# Antibody Fv design against an Acidobacteriota Rieske protein

The target is a Rieske domain-containing protein from an Acidobacteriota bacterium.

Target sequence (residues unprefixed): MAGNYQELQAKMTWFKAATLDQLKERKKALVCIQGLDILIVYDSGTVHALENICSHEDASLFEGCIEGDDILCPLHSWRFNYKTGSCLTGDDFDLPVYKTKIVNNTIWVDVEE

Starting Fv (heavy chain H: and light chain L:, each numbered sequentially): VH: QVQLVQSGAEVKKPGSSVKVSCKASGGTFSGLGISWVRQAPGQGLEWMGWINPSRGKTNYAQKFQGRVIITADESSNTAYMELNSLKSEDTAVYYCAKPDTVEIFGGRRTSIYGLAIWGQGTMVTVSS VL: DIVLTQTPLSLPVSLGDQASISCRSSQSLDNIFIANPIHWYLQKPGQSPKLLIYKVSFRLSGVPDRFSGSGSGTDFTLKISRVEAEDLGVYFCSQSSYSPPSTFGAGTKLELK

Backbone model:
């Protein structure tokens, strides 16, 4: 019976986002999963997923620039670490991040409510 | 609640230019920019172009390339659309419109990519 | 350029009917690197267009649940389960994302028989 249960993973809903090969070439992608706009960033064999909406004034971070471990908002250059969601420019502006995994060249993102 | 308020109706002669303003009130500009859309009497909607006010980045529909100039003044929260070399076929209502952001669940937000907020429209009549 | 083809261009109905409007894209809209979702608008005579549904299927706040959107790839549909007098007008589909270009379908006039 244990093998027939979906443990609490029914609440951790994984969705296909992209292939690793596609993301390596372009470094970032914007995907819509369950109505959410999720920014996916490739970094040296790992992938990171975070909210695409800049917490300062709602610009799309996908339009921004990547500098090291940070993504810069295109509107006012607010800076976010894309691995942790931490805002480096202002207090209390951190962004949600999402768990990711890579399975057979497919990137999956966990959208948990 | 951001509202878009446009300048008043205009009557123009062929060969002249028109400049329509669109002021955002009740908030600042969205980071997703502002579009201009026109509608000739009895016709459908026609996207003309777009500007990101903070960076001055523009994109124009091919039909209007060379005749339309879209600008913005971020400090006054105002965008402008100028259409040159007017013809009678340019008689239309001109709208500015923008996307919005919404909260879905758990405090998470997403951008509506559709044009959620529309100005009231500006009638431009081109007649000899 | 993405071309959107709406059918029908005119849809005569009686109040209480179900209505269905098709929007077909010249290219697939399943692009994960540039989100080009379909949106639906209603324009009543003398009014600005009003957004009803964004990202294919999500109703804007205040839009009645008798409106539903669906589709993927190239084929998208707006349905009205029971038409009311306030639903009469011209419906446009469009495609747009966080950045240009955008396009509109030609419109479908929902009118009384």

All structures and binding changes here are computed predictions, not measurements.

## The heavy-chain loops and CDR-L2

Round 1 combines H:G31E, H:S54N, H:T101E and H:F105Q. With these swaps in place, predicted binding falls sharply, and no reliable complex emerges. Originally, H:G31 lies near E57 and D58, H:S54 rests on L75, H:T101 hydrogen-bonds to D58, and H:F105 lies against L36 and E113. Glutamates beside this acidic loop may be repelled, though no swap is tested alone.

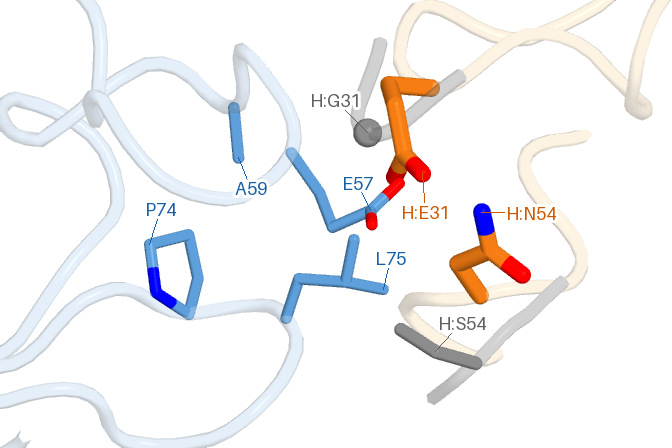
H:G31E and H:S54N near E57, A59, P74 and L75, with old side chains gray, new ones orange and target residues blue. In every panel, a dashed line is a polar contact in that particular model; the discussion ignores those that don't recur across predictions.

Round 2 makes L:F58S in CDR-L2. Once it is introduced, the binder is predicted to hold the target more loosely. The phenylalanine covers Q34 and G35, whereas serine makes no lasting contact. Glycine leaves its backbone exposed, which probably suits a broad, flat ring.

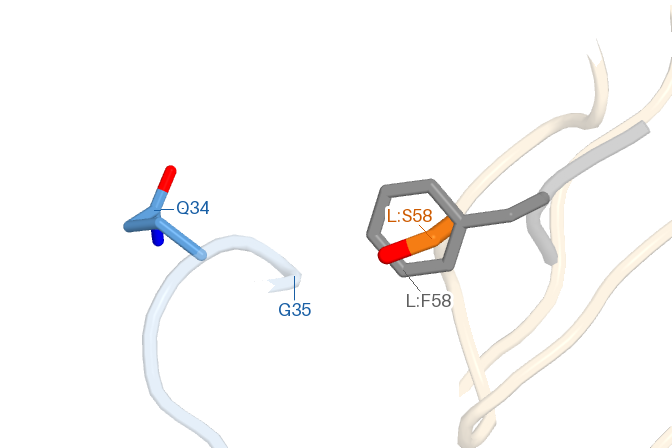
L:F58S beside Q34 and G35.

Round 3 makes H:S111W in CDR-H3. Under this swap, computed affinity goes down. The serine's backbone hydrogen bond to D37 gives way to tryptophan packing against I53 and D58. Meanwhile, H:T101 loses its hold on those same residues and H:R109 loses its backbone bond to E51, suggesting that the large ring displaces its neighbors.

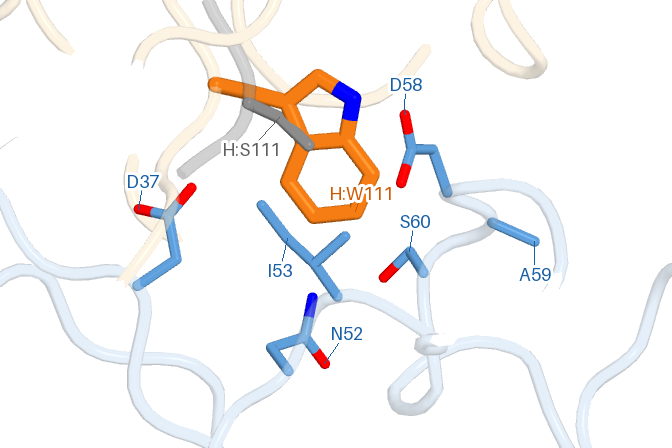
H:S111W among D37, I53, D58 and S60.

## Contacts across both chains

Round 4 combines H:L32D, H:T101Y, L:F33L and L:K55E. With these in place, predicted binding falls steeply, and the Fv has no dependable placement. The swaps alter the H:T101 hydrogen bond to D58 and the L:F33 packing on Q22, R26 and A29. They also put an acid near D58 and reverse the charge of L:K55, the salt-bridge partner of D37. Repulsion is a plausible contributor.

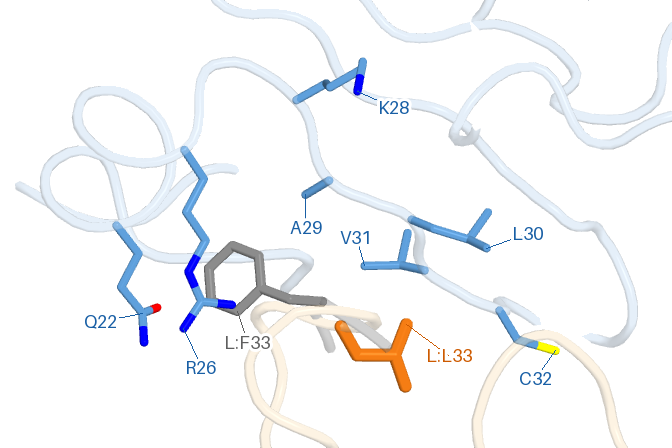
L:F33L near Q22, R26 and A29.

Round 5 brings H:L32Y, H:S54N, H:F105Y and H:R109W. Once they are made, the binder is expected to bind far more loosely, and its orientation becomes uncertain. In the starting design, H:R109 lies against I53 and forms a salt bridge with D58. Tryptophan cannot supply that charge, but the changes near S60, L75 and L36 could also matter.

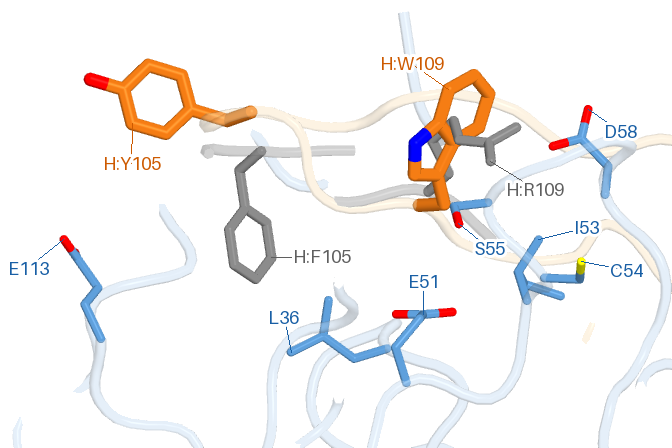
H:R109W and H:F105Y near L36, E51, I53, D58 and E113.

Round 6 tests H:L32M, L:F33Y, L:F58Y and L:Y98D. Under this set, modelled affinity drops greatly, again without a trustworthy structure. The starting L:Y98 in CDR-L3 rests against L30, F62 and E63, so aspartate removes a ring and adds negative charge near a glutamate. This is chemically the most drastic swap, although its share is unknown. The starting Fv remains the working design.

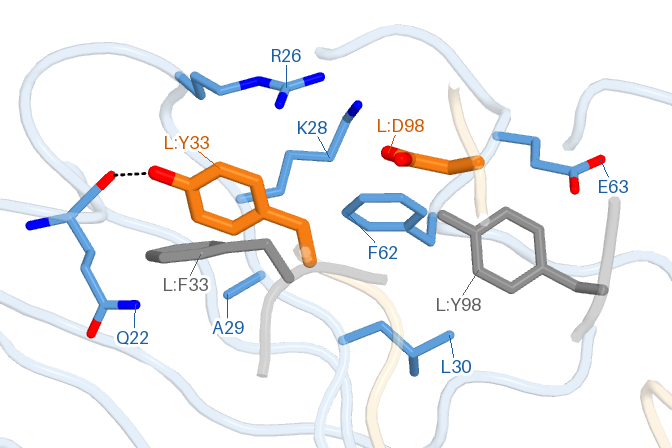
L:F33Y and L:Y98D near Q22, R26, L30, F62 and E63.

## CDR-H3 and the acidic surface at D37 and D58

Round 7 pairs H:T28Y with H:R109N. With both in place, predicted binding falls. The tyrosine settles against E57, which threonine only grazed, and H:K57 gains a salt bridge to E63. However, the short, neutral asparagine merely brushes E51, giving up arginine's backbone bond there, its I53 packing and its D58 salt bridge. Those losses appear to outweigh the gains.

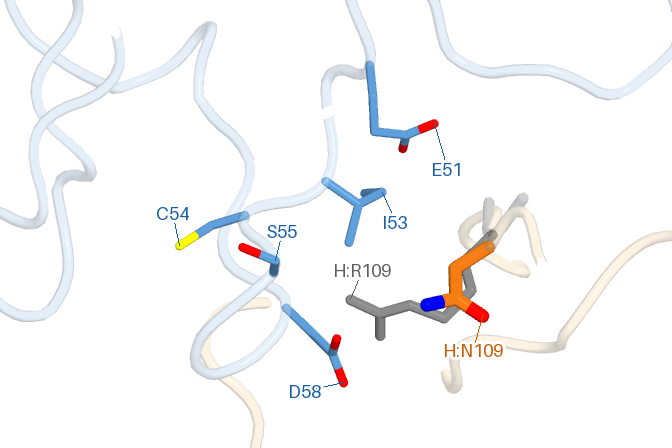
H:R109N beside E51, I53 and D58.

Round 8 makes H:Y113N in CDR-H3. Once it is introduced, the binder is predicted to bind more tightly, and this becomes the working design. The tyrosine packed and hydrogen-bonded against D37, which asparagine hardly reaches. L:Y98 leaves F62 and takes over both roles, while H:T110 gains contact with L36. The H:T110 bond to G35 and the H:S111 bond to D37 disappear. The benefit may come from the smaller residue letting its neighbors rearrange around D37.

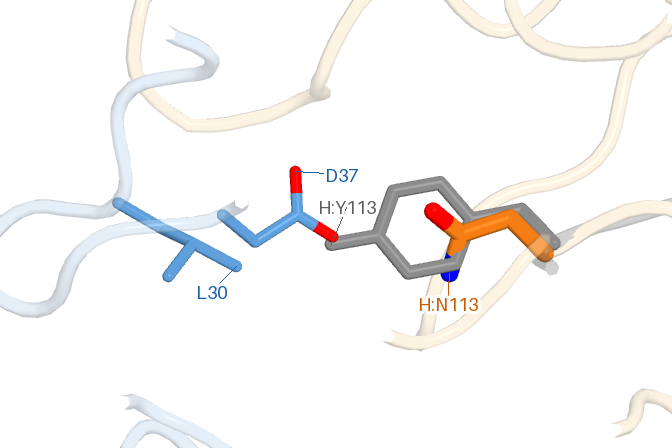
H:Y113N near L30 and D37.

Round 9 combines H:R55S, H:I104F, H:R109G and L:I32Q. Under these swaps, computed affinity goes down sharply. H:F104 adds G35 to the existing L36 contact, and position H:55 touches the target only lightly with either residue. L:Q32 gives up the packing on Q22 and V31, H:G109 loses arginine's links to E51, I53, C54 and D58, and H:T101 also releases D58. The loss probably reflects weaker anchoring by both chains.

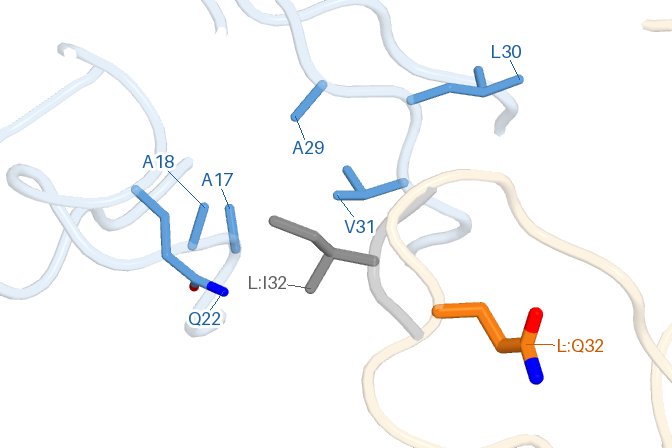
L:I32Q near Q22, L30 and V31.

Round 10 tests H:T28L, H:F105W, H:N113D and L:K55R. With these in place, predicted binding falls markedly. H:L28 gains packing on E57, L:R55 keeps the D37 salt bridge, and H:W105 retains L36, V111 and E113 but loses Q34. H:D113 drops its light contact with D37, and H:T101 loses its bond to D58. Repulsion between the aspartates may contribute, but the contacts do not fully explain so large a drop.

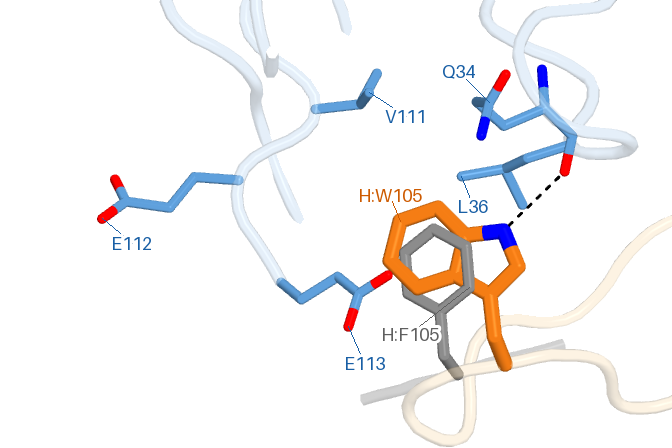
H:F105W beside Q34, L36, V111 and E113.

Round 11 pairs H:G31S with H:R108K. Once both are made, the binder is expected to hold the target more loosely. In CDR-H1, serine touches A59 but lacks glycine's backbone hydrogen bond with E57. Lysine keeps arginine's contacts with L36 and Y98 but not P96. Glycine's flexibility or arginine's broad, flat tip may matter, and a new salt bridge from H:R109 to E51 does not compensate.

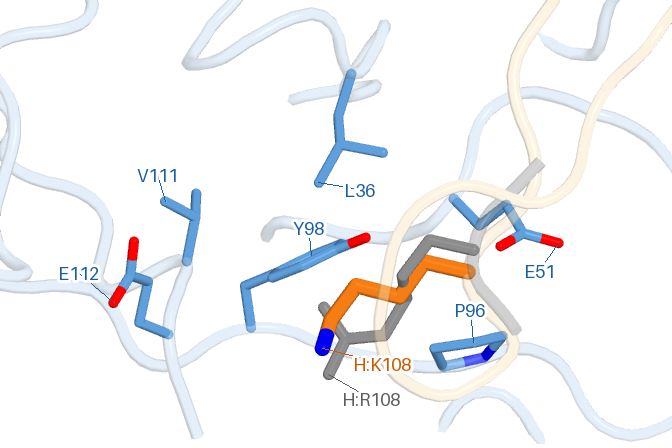
H:R108K near L36, P96 and Y98.

Round 12 pairs H:R109T with L:Y98W. Under this pair, modelled affinity goes down. Threonine keeps the E51 backbone bond and I53 packing but loses the links to C54 and D58. Tryptophan stays against L30 and I53 but loses S60 and tyrosine's hydrogen bond to D37. H:F105 also leaves L36 and V111. Partial packing seems a poor substitute for polar partners at these aspartates.

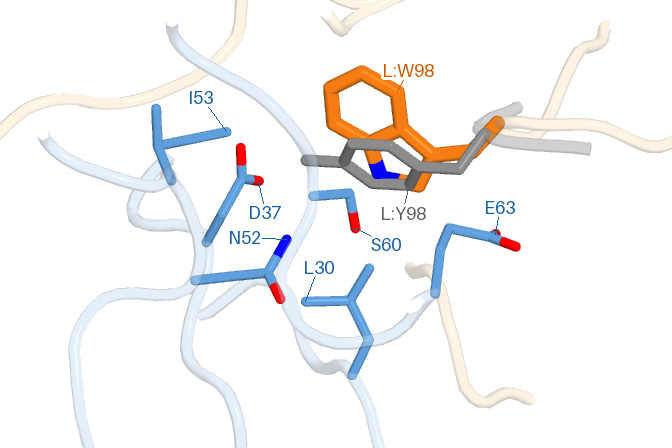
L:Y98W among L30, D37, I53 and S60.

## The L36 patch, CDR-H2 and neighboring CDR-H3 positions

Round 13 pairs H:I104L with H:I112S. With both in place, predicted binding rises, and both join the working design. Isoleucine at H:104 touched L36, while leucine covers G35 as well. Position H:112 has no persistent target contact before or after. H:S30 gains L75 and L:K55 gains G35, although H:G31 loses its bond with E57. Leucine's different branching may fit better, but serine could equally act through loop shape.

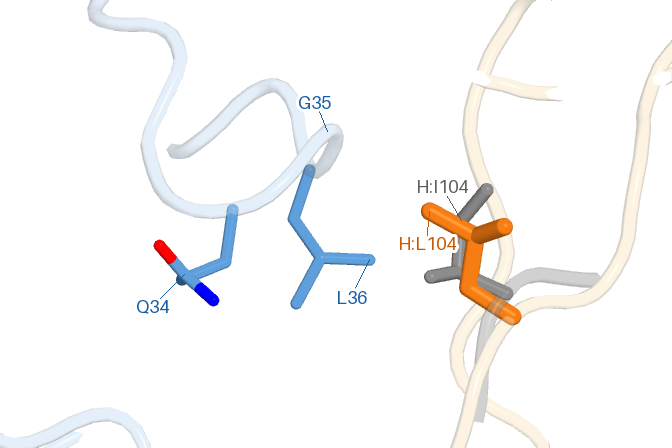
H:I104L beside Q34, G35 and L36.

Round 14 pairs H:R55Y with H:R109L. Once they are made, the binder is predicted to bind much more loosely. In the working design, H:R55 in CDR-H2 forms a salt bridge with E63, and H:R109 forms one with D58. Tyrosine instead rests on P74, and leucine only skims L36, E51 and I53. Removing both positive charges from this acidic face is the likely cost.

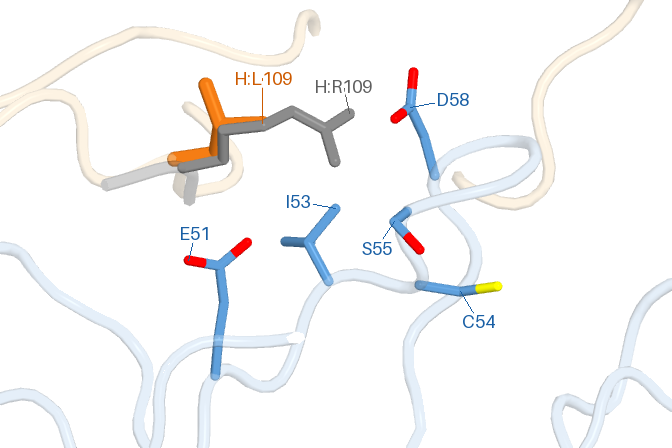
H:R109L near E51, I53 and D58.

Round 15 combines H:I34V, H:N52S, H:S54G and H:N113H. Under these swaps, computed affinity goes up, and all enter the working design. Positions H:34 and H:52 stay out of steady contact, while H:G54 relinquishes most of serine's contact with L75. H:R55 moves from E63 onto L75, and H:G31 regains its bond with E57. Histidine packs and hydrogen-bonds against D37, which asparagine scarcely touched. Its compact ring may engage D37 with less crowding than tyrosine, though its contribution is not isolated.

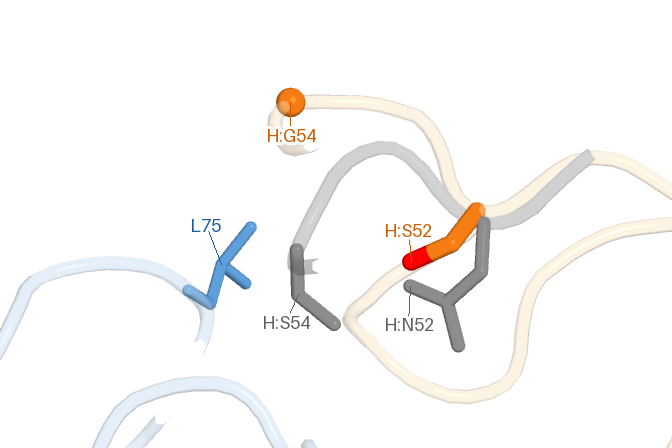
H:S54G and H:N52S near L75, with the old binder laid onto the new pose.

Round 16 combines H:T101V, H:R109K, H:S112L and H:H113Y. With these in place, predicted binding falls sharply. H:K109 preserves the E51 bond and D58 salt bridge, H:Y113 preserves the D37 contacts, and H:L112 remains off the target. Valine packs against I53 and D58 but lacks threonine's hydroxyl for bonding to D58. H:L104 and H:F105 both leave L36, suggesting a loop shift that the retained polar contacts cannot offset.

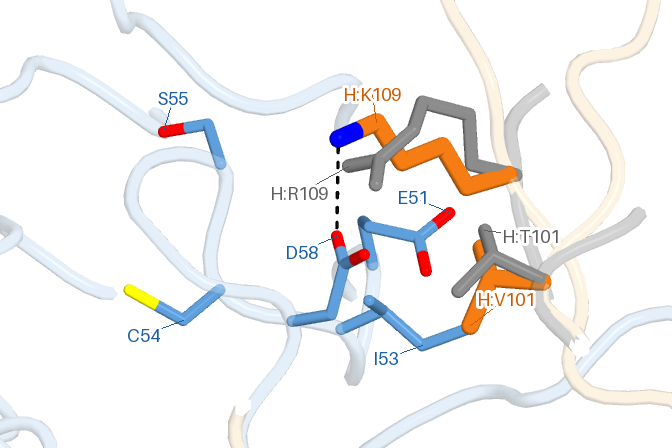
H:R109K and H:T101V beside E51, I53 and D58.

Round 17 makes H:T110L. Once it is introduced, the binder is expected to hold the target more loosely. Threonine hydrogen-bonds to the backbone and side chain of D37, whereas leucine lies against M1, A2 and Y5 at the target's N-terminus. H:L104 loses G35 and L36, and H:R55 loses P74. The small polar side chain probably helps keep CDR-H3 seated.

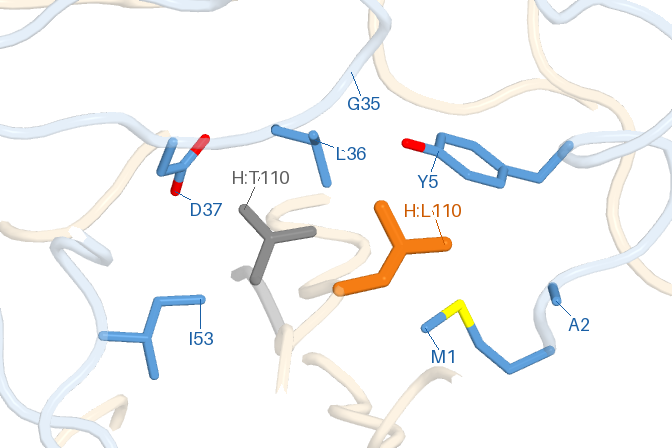
H:T110L with M1, A2, Y5, L36 and D37.

## The resulting interface

The best design is that of round 15, carrying H:I34V, H:N52S, H:S54G, H:I104L, H:I112S and H:Y113H relative to the start. Its predicted binding is far stronger, and its interface is modelled with confidence.

Its sequence is: VH: QVQLVQSGAEVKKPGSSVKVSCKASGGTFSGLGVSWVRQAPGQGLEWMGWISPGRGKTNYAQKFQGRVIITADESSNTAYMELNSLKSEDTAVYYCAKPDTVELFGGRRTSSHGLAIWGQGTMVTVSS VL: DIVLTQTPLSLPVSLGDQASISCRSSQSLDNIFIANPIHWYLQKPGQSPKLLIYKVSFRLSGVPDRFSGSGSGTDFTLKISRVEAEDLGVYFCSQSSYSPPSTFGAGTKLELK

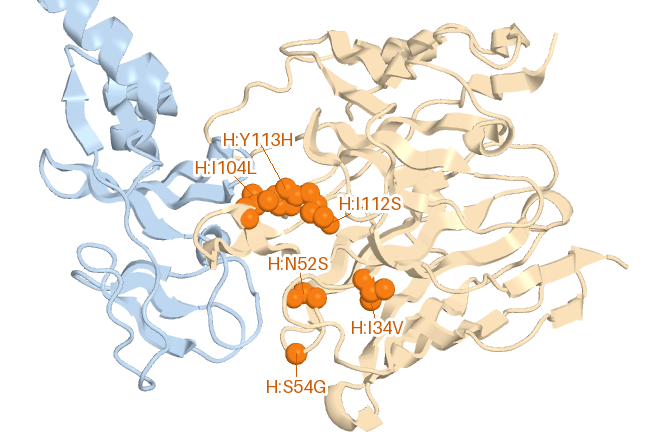
The whole final complex, with the target pale blue, the binder pale orange and side chains that differ from the start as orange spheres.

## What the target favors

The predictions favor polar and positive partners for the target's acids. D37 takes hydrogen bonds from H:T110, H:H113 and L:Y98, and a salt bridge from L:K55. At H:113, asparagine outperforms tyrosine, and histidine belongs to the best combination. D58 pairs with the hydroxyl of H:T101 and the charge of H:R109. Every variant replacing that arginine fares worse, even with lysine, although each carries other swaps. At the edge, H:K57 pairs with E63 and the H:G31 backbone meets E57.

Around Q34, G35 and L36, the predictions favor hydrophobic cover from H:L104, H:F105 and L:F58, with H:R108 lying against L36 and Y98. L:I32 and L:F33 add packing at Q22, R26 and A29, while H:R55 rests on P74 and L75.

The clearest changes to avoid, each tested alone, are serine at L:58, tryptophan at H:111 and leucine at H:110. The combined swaps also argue against adding acids near D37, E57, D58 or E63, or removing the positive charges that face them. New packing tends not to help predicted binding when it costs the polar contacts at D37 and D58 or pulls CDR-H3 away from L36.